Designing a minibinder against a Bacteroidales Fic-like domain

The surface this binder covers is formed mostly by helices, with loop residues along its edges. It mixes aromatic rings and methionines with polar asparagines and a lysine. The target is a Bacteroidales protein described as containing a filamentation induced by cAMP (Fic)-like C-terminal domain, and the sequence here may be just one domain of it.

Target sequence: MIFLMSEDYMTMNEIMSNMGFKHCTSFRENYFLPALENGAIKPLYPEQPNHPKQKYRLTESAIAWKKNNSAHSKE

Starting binder, 71 residues: MSLRRYRRYKRDAEEAYETVRKSKSRRLRRQARRLIRQLRKLSARPSAEEKREAFFIALYMIRLRAEARRN

A model of the two together, with the target as the first chain:
Amino acid sequence: MIFLMSEDYMTMNEIMSNMGFKHCTSFRENYFLPALENGAIKPLYPEQPNHPKQKYRLTESAIAWKKNNSAHSKE
Amino acid sequence: MSLRRYRRYKRDAEEAYETVRKSKSRRLRRQARRLIRQLRKLSARPSAEEKREAFFIALYMIRLRAEARRN
């Protein structure tokens, strides 16, 4: 199963590739950074934003949104 | 989130839907249909919650498109 973000941590480039984005700048500005701002993803090392091994995963609120919209019919 | 970004997410979601709606997978088509109906209910003058919803719908629809393209 290919989800944008599983419960596993992934680098930004891994997420971009799995989502099928071709342009790093566009993906980063329009989806990746907003996902951090909206609380959809969280960093593995939150106290070190520029950690050289930084990775990201879905948050609980994003998992709940996905569950509500992918598994359950709404109306 | 700006109104410009909200409109971009709606546009990106509609674009991705055009691919997913042609998928051979009934599951993917059903999921995409539910998402696009939610998207089309969103106001032209959205609340903050509707702006967030547009972002998540676009994100998830793009994921469905990636899944539909994988052979």

All structures and binding changes described here come from computation, not from laboratory measurement.

At the start, the binder's third helix lies across the target from Tyr31 to Trp65, also touching Met19 and Leu4, while its first helix hydrogen bonds to the target's Glu29, Asn30 and Tyr31. Each variant is made from the working design, the best so far, and compared with it. Mutations are always in the binder.

1. Mutating Asp12 to Tyr and Phe55 to Trp appears, in the prediction, to compromise binding severely. Asp12, in helix 1, hydrogen bonds to the target's Tyr31, and Phe55, in helix 3, rests against the target's Tyr31, Pro34, Ala35 and Asn38. The variant cannot be placed reliably on the target. Two larger side chains may crowd this region, but their effects cannot be separated.

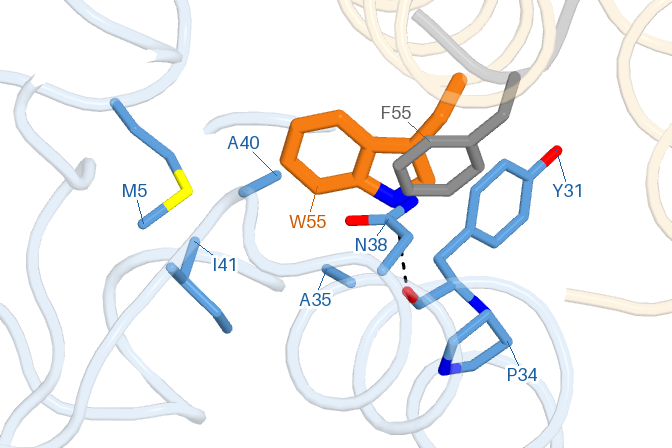
Phe55 to Trp near the target's Tyr31, Pro34, Ala35 and Asn38, with the old side chain gray, the new one orange and target residues blue. The close-ups each come from a single predicted structure, whose polar contacts are dashed; the text goes by what most predictions agree on, which may be fewer bonds.

2. Asp12 to Ile, on its own, is a predicted regression from the working design. Isoleucine still touches the target's Tyr31 but cannot hydrogen bond to it, and binder Ala58 loses contact with that ring. New hydrogen bonds elsewhere do not compensate. The tyrosine hydroxyl seems to prefer a polar partner here.

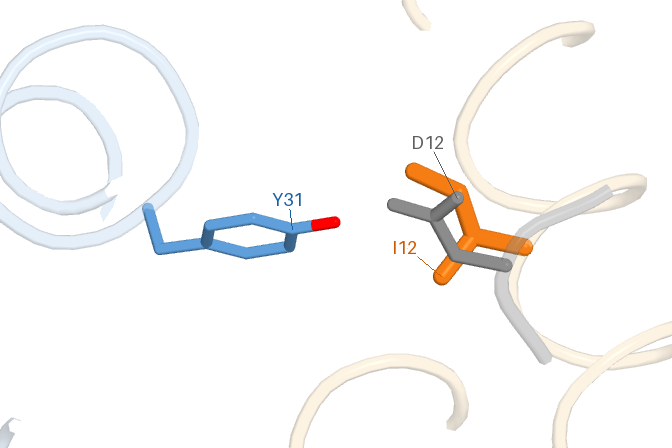
Asp12 to Ile beside the target's Tyr31.

3. If Phe56 to Trp and Ala58 to Trp are applied, binding is expected to fall sharply. In helix 3, Phe56 meets the target's Ala40 and Trp65, and Ala58 meets its Tyr31. No dependable complex emerges for the variant. A tryptophan may be too much for the space an alanine occupies, though either mutation could be responsible.

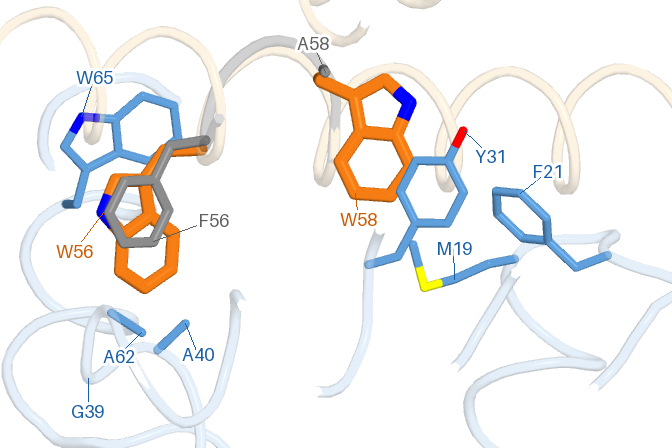
Phe56 to Trp and Ala58 to Trp, with the target's Tyr31, Ala40 and Trp65 among the residues drawn.

4. Versus the working design, the variant with Arg5 to Ala and Tyr60 to Phe is predicted to be the stronger binder. Ala5 gives up the arginine's hydrogen bond to the backbone of target Glu29. Phe60, in helix 3, keeps the ring against the target's Trp65 and Lys66 but no longer touches Phe3. Helix 2 gains contacts, Leu35 with target Trp65 and Arg34 with the backbone of target Ser70. Dropping a hydroxyl may suit a largely nonpolar site, but the credit belongs to the pair. Both mutations are carried forward.

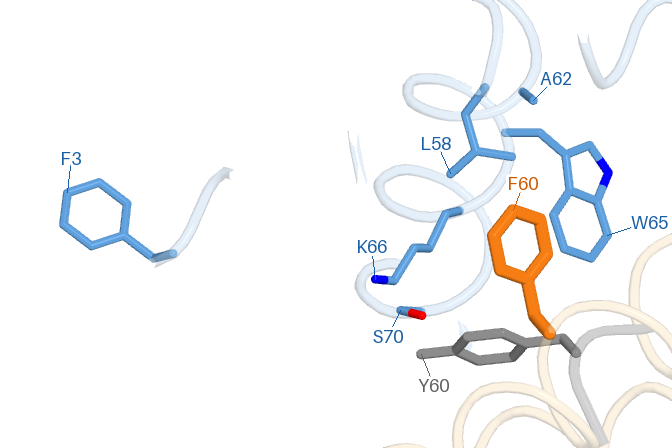
Tyr60 to Phe among the target's Phe3, Ala62, Trp65 and Lys66.

5. With Leu35 to Ile and Arg37 to Tyr, the binder is modelled to hold the target more loosely. In helix 2, position 35 shifts from the target's Trp65 to its Asn69. Arg37 has a salt bridge with the target's Glu75, whereas the uncharged tyrosine finds no lasting partner. Either loss could explain the decline.

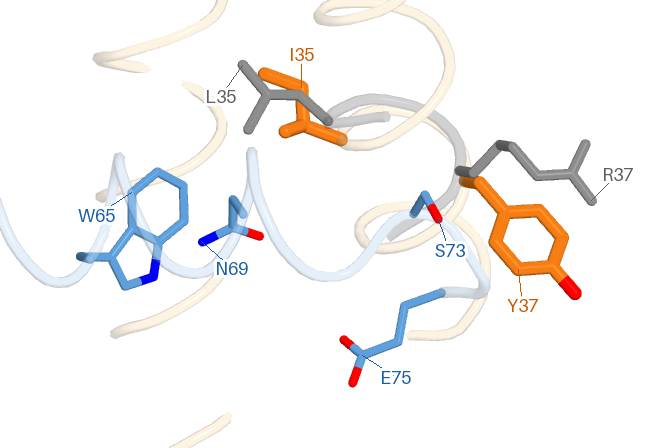
Leu35 to Ile and Arg37 to Tyr, with the target's Trp65, Asn69, Ser73 and Glu75.

6. The variant with Arg34 to Ser and Arg63 to Ala is judged better in predicted binding. Position 34 trades a hydrogen bond to the backbone of target Ser70 for bonds to the backbone of Asn69 and to Ser73. In helix 3, Arg63 sits near the target's Lys66, another positive charge, while Ala63 simply rests on the target's Leu4. Relief of repulsion and a better polar fit are both plausible contributions. Both mutations join the working design.

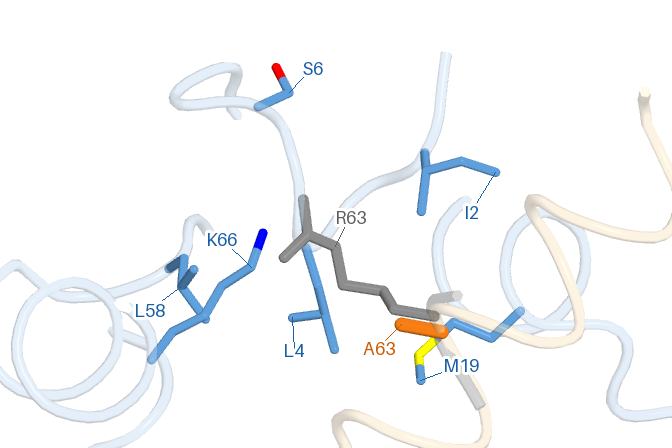
Arg63 to Ala, with the target's Ile2, Leu4, Met19 and Lys66.

7. By the computation, Phe55 to Val appears to weaken binding greatly. Valine loses the target's Tyr31 and only grazes Pro34, Ala35 and Asn38, and binder Ala58 also parts from Tyr31. Being hydrophobic is evidently not enough, since this patch seems to need the reach and broad face of the phenyl ring.

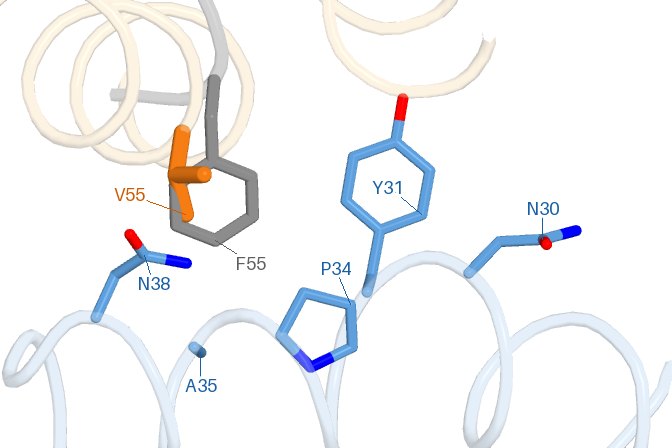
Phe55 to Val facing the target's Tyr31, Pro34, Ala35 and Asn38.

8. Phe55 to Arg marks a large predicted step back, and the variant finds no convincing position on the target. Arginine has the length that valine lacks, but it brings a flexible, charged chain to a mostly nonpolar patch. Together, the two single mutations suggest that both shape and hydrophobicity matter at position 55.

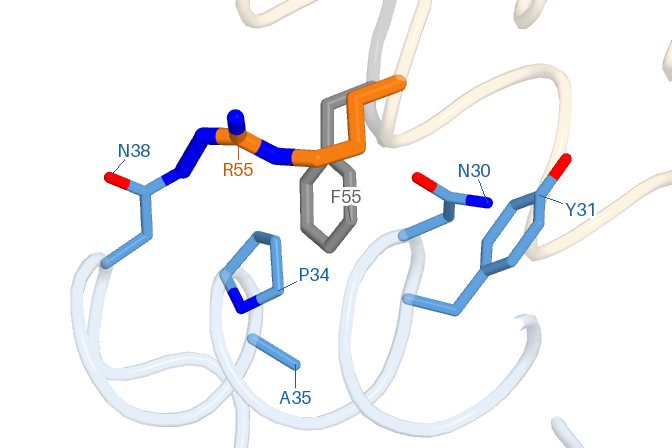
Phe55 to Arg beside the target's Asn30, Tyr31, Pro34, Ala35 and Asn38.

9. If Ala63 to Tyr and Arg70 to Trp are introduced, predicted binding drops steeply. Tyr63 extends the alanine's contact with target Leu4 to Ile2 and Phe3, and hydrogen bonds to the Leu4 backbone. Near the end of helix 3, Trp70 only brushes target Asn18, whose backbone Arg70 hydrogen bonds. That loss or the added bulk may be the cost. Notice that extra contacts do not guarantee a better design.

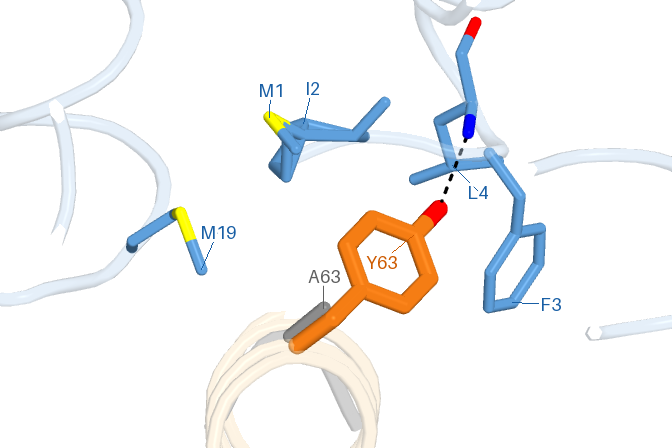
Ala63 to Tyr beside the target's Ile2, Phe3 and Leu4.

10. Against the working design, the variant with Ala66 to Leu and Arg70 to Lys is probably much the weaker binder, going by the prediction. Ala66, in helix 3, sits against the target's Met19, yet the larger leucine hardly meets Met19 or Asn18. Lys70 keeps the positive charge but loses the hydrogen bond to target Asn18. The helix may need a small residue to lie close here, or the arginine may matter, or both.

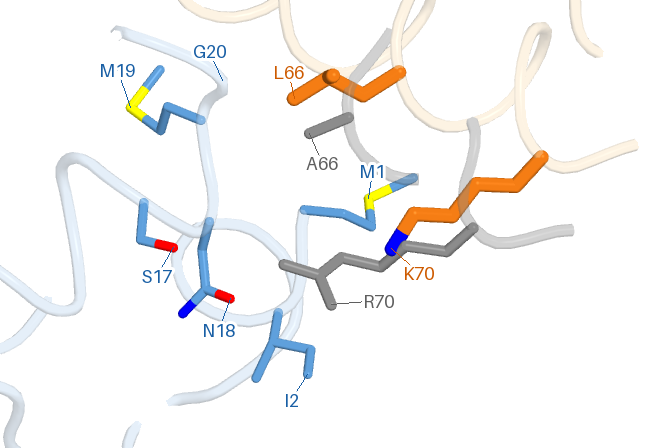
Ala66 to Leu and Arg70 to Lys near the target's Ile2, Asn18 and Met19.

11. As for Phe60 to Met with Ala66 to Asp, the binder is expected to grip far more loosely. Phe60 by now touches the target's Leu4, Ala62, Trp65 and Lys66, and Ala66 its Met19. The variant yields no trustworthy placement. General chemistry argues against both mutations, since one removes a rigid ring from a well-packed site and the other sets a charge against methionine.

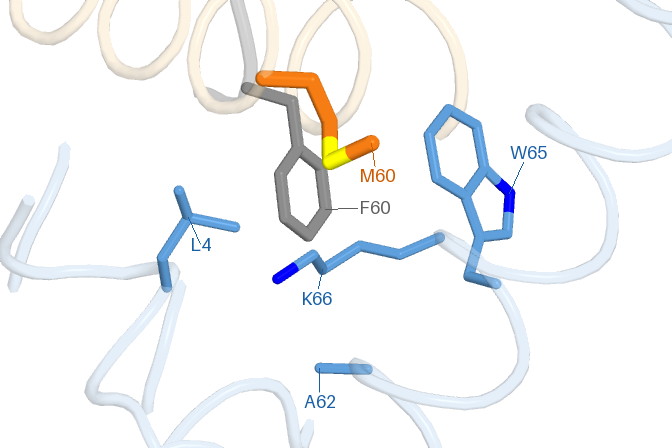
Phe60 to Met among the target's Leu4, Ala62, Trp65 and Lys66.

12. The variant with Asp12 to Met and Glu67 to Val is assessed as far worse in modelled binding. Met12 touches the target's Tyr31 without the aspartate's hydrogen bond, and binder Tyr9 and Ala58 both lose that ring. In helix 3, position 67 moves from the target's Ile2 to its Met1. The result echoes Asp12 to Ile, though Val67 may add to the damage.

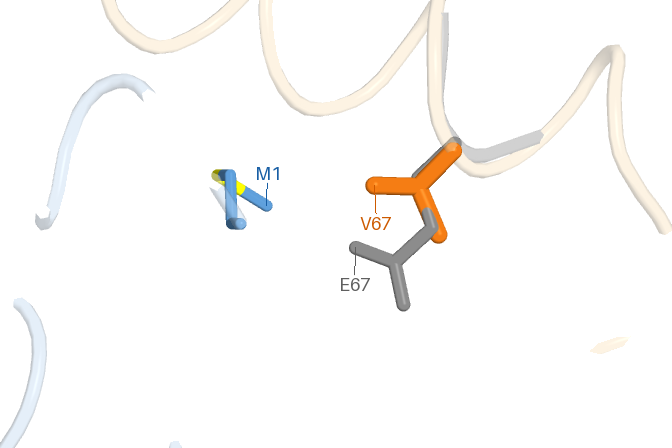
Glu67 to Val near the target's Met1, with the old binder laid onto the new pose.

13. In the prediction, Arg8 to Ser with Ala66 to Ile appears to harm binding badly. Ser8, in helix 1, loses the arginine's hydrogen bond and packing with target Asn30. Ile66 touches target Leu4 as well as Met19, but farther off, binder Phe55 and Phe56 lose target Asn38 and binder Leu35 loses Trp65. A branched side chain at 66 may shift the whole binder, although it is not tested alone.

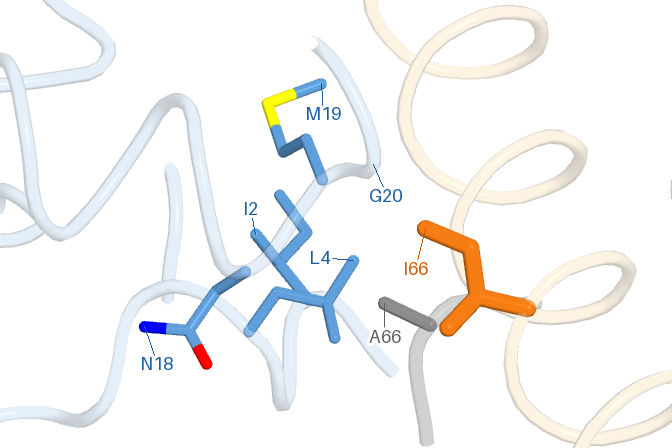
Ala66 to Ile beside the target's Ile2, Leu4, Asn18 and Met19.

14. Phe60 to Tyr, which restores the starting residue, is a computed setback. The ring still meets the target's Leu4, Trp65 and Lys66, and the hydroxyl hydrogen bonds to the backbone of target Ala62 in place of packing against it. That bond may not repay the cost of taking a hydroxyl out of water. This single mutation suggests that Phe60 contributes to the gain in variant 4.

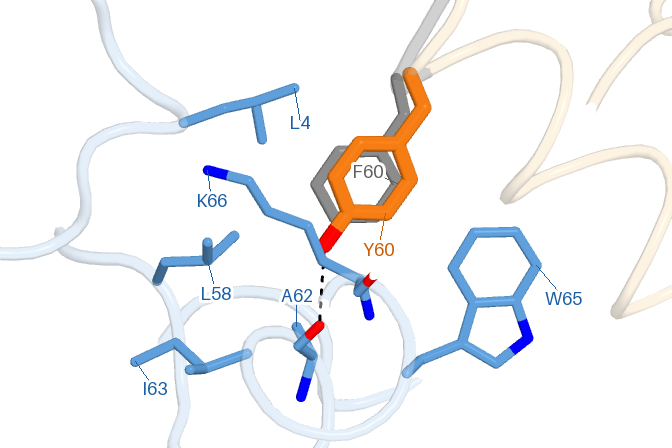
Phe60 to Tyr among the target's Leu4, Ala62, Trp65 and Lys66.

15. If Tyr9 to Phe is applied, binding is expected to stay about level. This helix 1 ring remains against the target's Tyr31, while the hydrogen bond to the backbone of target Asn30 disappears. The hydroxyl seems dispensable, and with no gain, the working design keeps Tyr9.

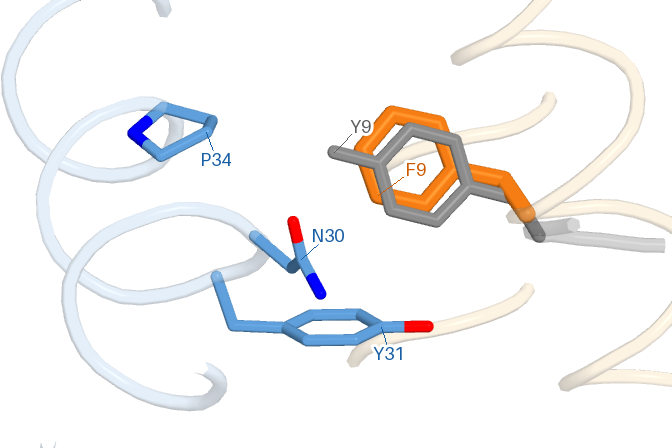
Tyr9 to Phe beside the target's Asn30, Tyr31 and Pro34.

16. Compared with the working design, Arg8 to Lys gives a binder predicted to be about equally good. Lysine keeps the charge and still lies against the target's Asn30, but forms no hydrogen bond with it. That bond apparently adds little, and Arg8 stays.

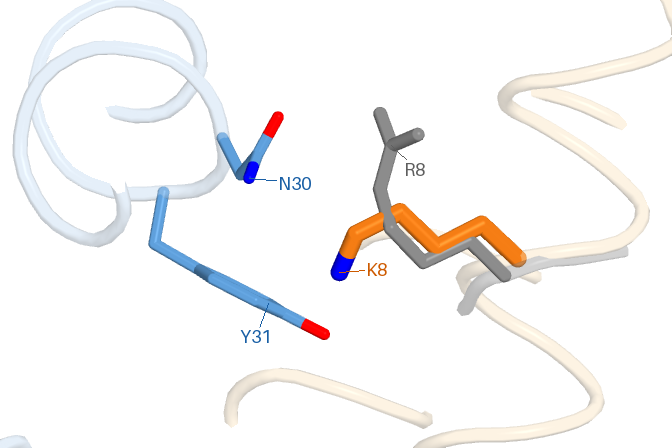
Arg8 to Lys near the target's Asn30 and Tyr31.

17. With Arg8 to Asn, the binder is modelled to bind much as the working design does. The shorter, neutral side chain has no persistent contact with the target, so neither charge nor reach seems essential here. This points toward Ile66 as the likelier problem in variant 13, although serine itself is never tested alone. Arg8 again stays.

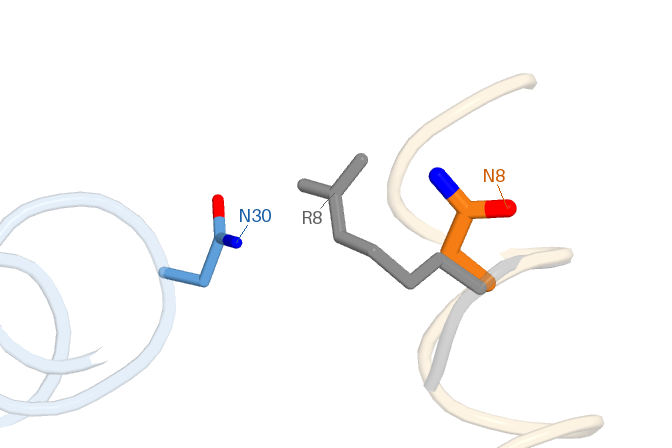
Arg8 to Asn near the target's Asn30.

18. The Gln31 to Glu variant is judged better in computed binding. This helix 2 position only skims the target's Lys66 and Ser70, and as glutamate it also skims Asn69. Nearby, binder Ser34 gains packing with target Ser73, and binder Leu35 with Asn69. No salt bridge appears, but attraction between the new negative charge and Lys66 is a reasonable inference. Glu31 is carried forward.

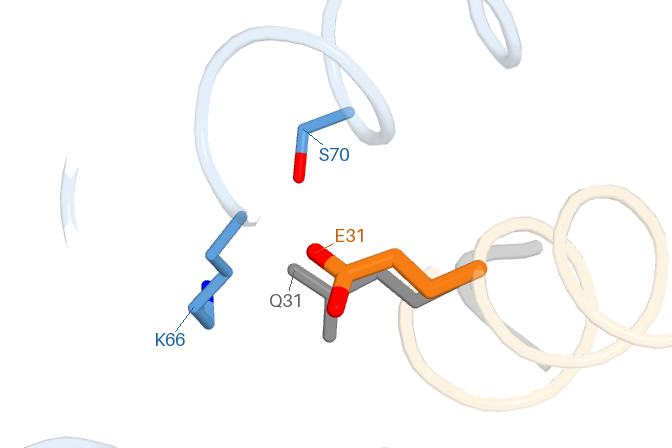
Gln31 to Glu near the target's Lys66 and Ser70.

19. By the computation, Ile57 to Trp with Glu67 to Phe appears to reduce binding greatly. Both helix 3 positions broaden their contacts, 57 adding the target's Asn69 to Trp65, and 67 adding its Met1 to Ile2. However, binder Ser34 loses its hydrogen bonds to target Asn69 and its packing with Ser73. The tryptophan may intrude on that polar arrangement, though the phenylalanine cannot be ruled out.

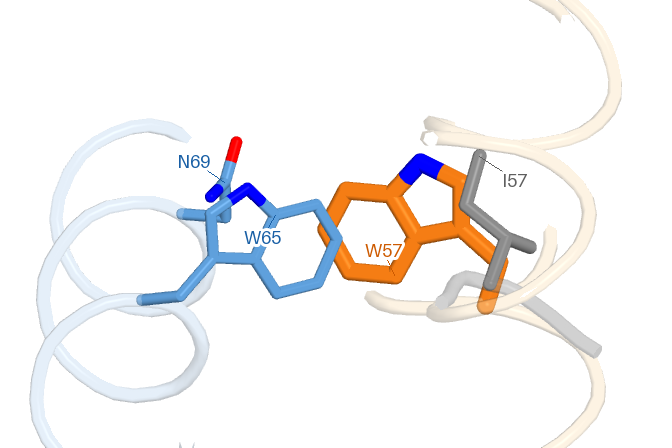
Ile57 to Trp beside the target's Trp65 and Asn69.

The best design overall is variant 18, which carries Arg5 to Ala, Gln31 to Glu, Arg34 to Ser, Tyr60 to Phe and Arg63 to Ala. Its interface is modelled with confidence, and it is predicted to bind far better than the starting design.

Final binder: MSLRAYRRYKRDAEEAYETVRKSKSRRLRREARSLIRQLRKLSARPSAEEKREAFFIALFMIALRAEARRN

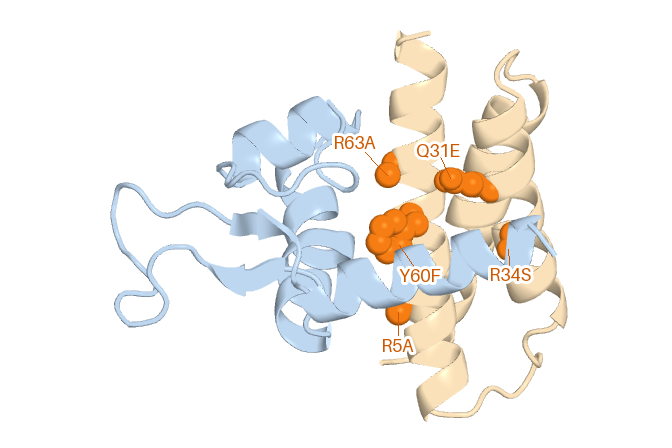
The whole final complex, with the target pale blue, the binder pale orange and the side chains that differ from the start as orange spheres.

For this target, the predictions favor a closely fitted, mostly hydrophobic third helix. Binder Phe55 covers the target's Tyr31, Pro34, Ala35 and Asn38, and neither valine nor arginine can replace it. At binder position 60, phenylalanine is preferred to tyrosine against the target's Leu4, Trp65 and Lys66. Binder Phe56, Ile57 and Leu35 also meet target Trp65, and binder Ile62 meets Met19, Phe21 and Tyr31. Alanine is the safer choice at binder positions 58, 63 and 66, although larger replacements are tried only in paired mutations.

Around that core, the predictions favor a polar partner for target Tyr31, supplied by binder Asp12, and a design with Ser34 hydrogen bonding to target Asn69. Near the target's Lys66, they favor the negative charge of binder Glu31 and, less certainly, removing the positive charge at 63. Binder position 8 tolerates lysine or asparagine, and position 9 can spare its hydroxyl. The changes to avoid are a hydrophobic residue at 12, a small or charged one at 55, and bulky additions along helix 3, which can gain local contacts while the design as a whole is predicted to bind less well.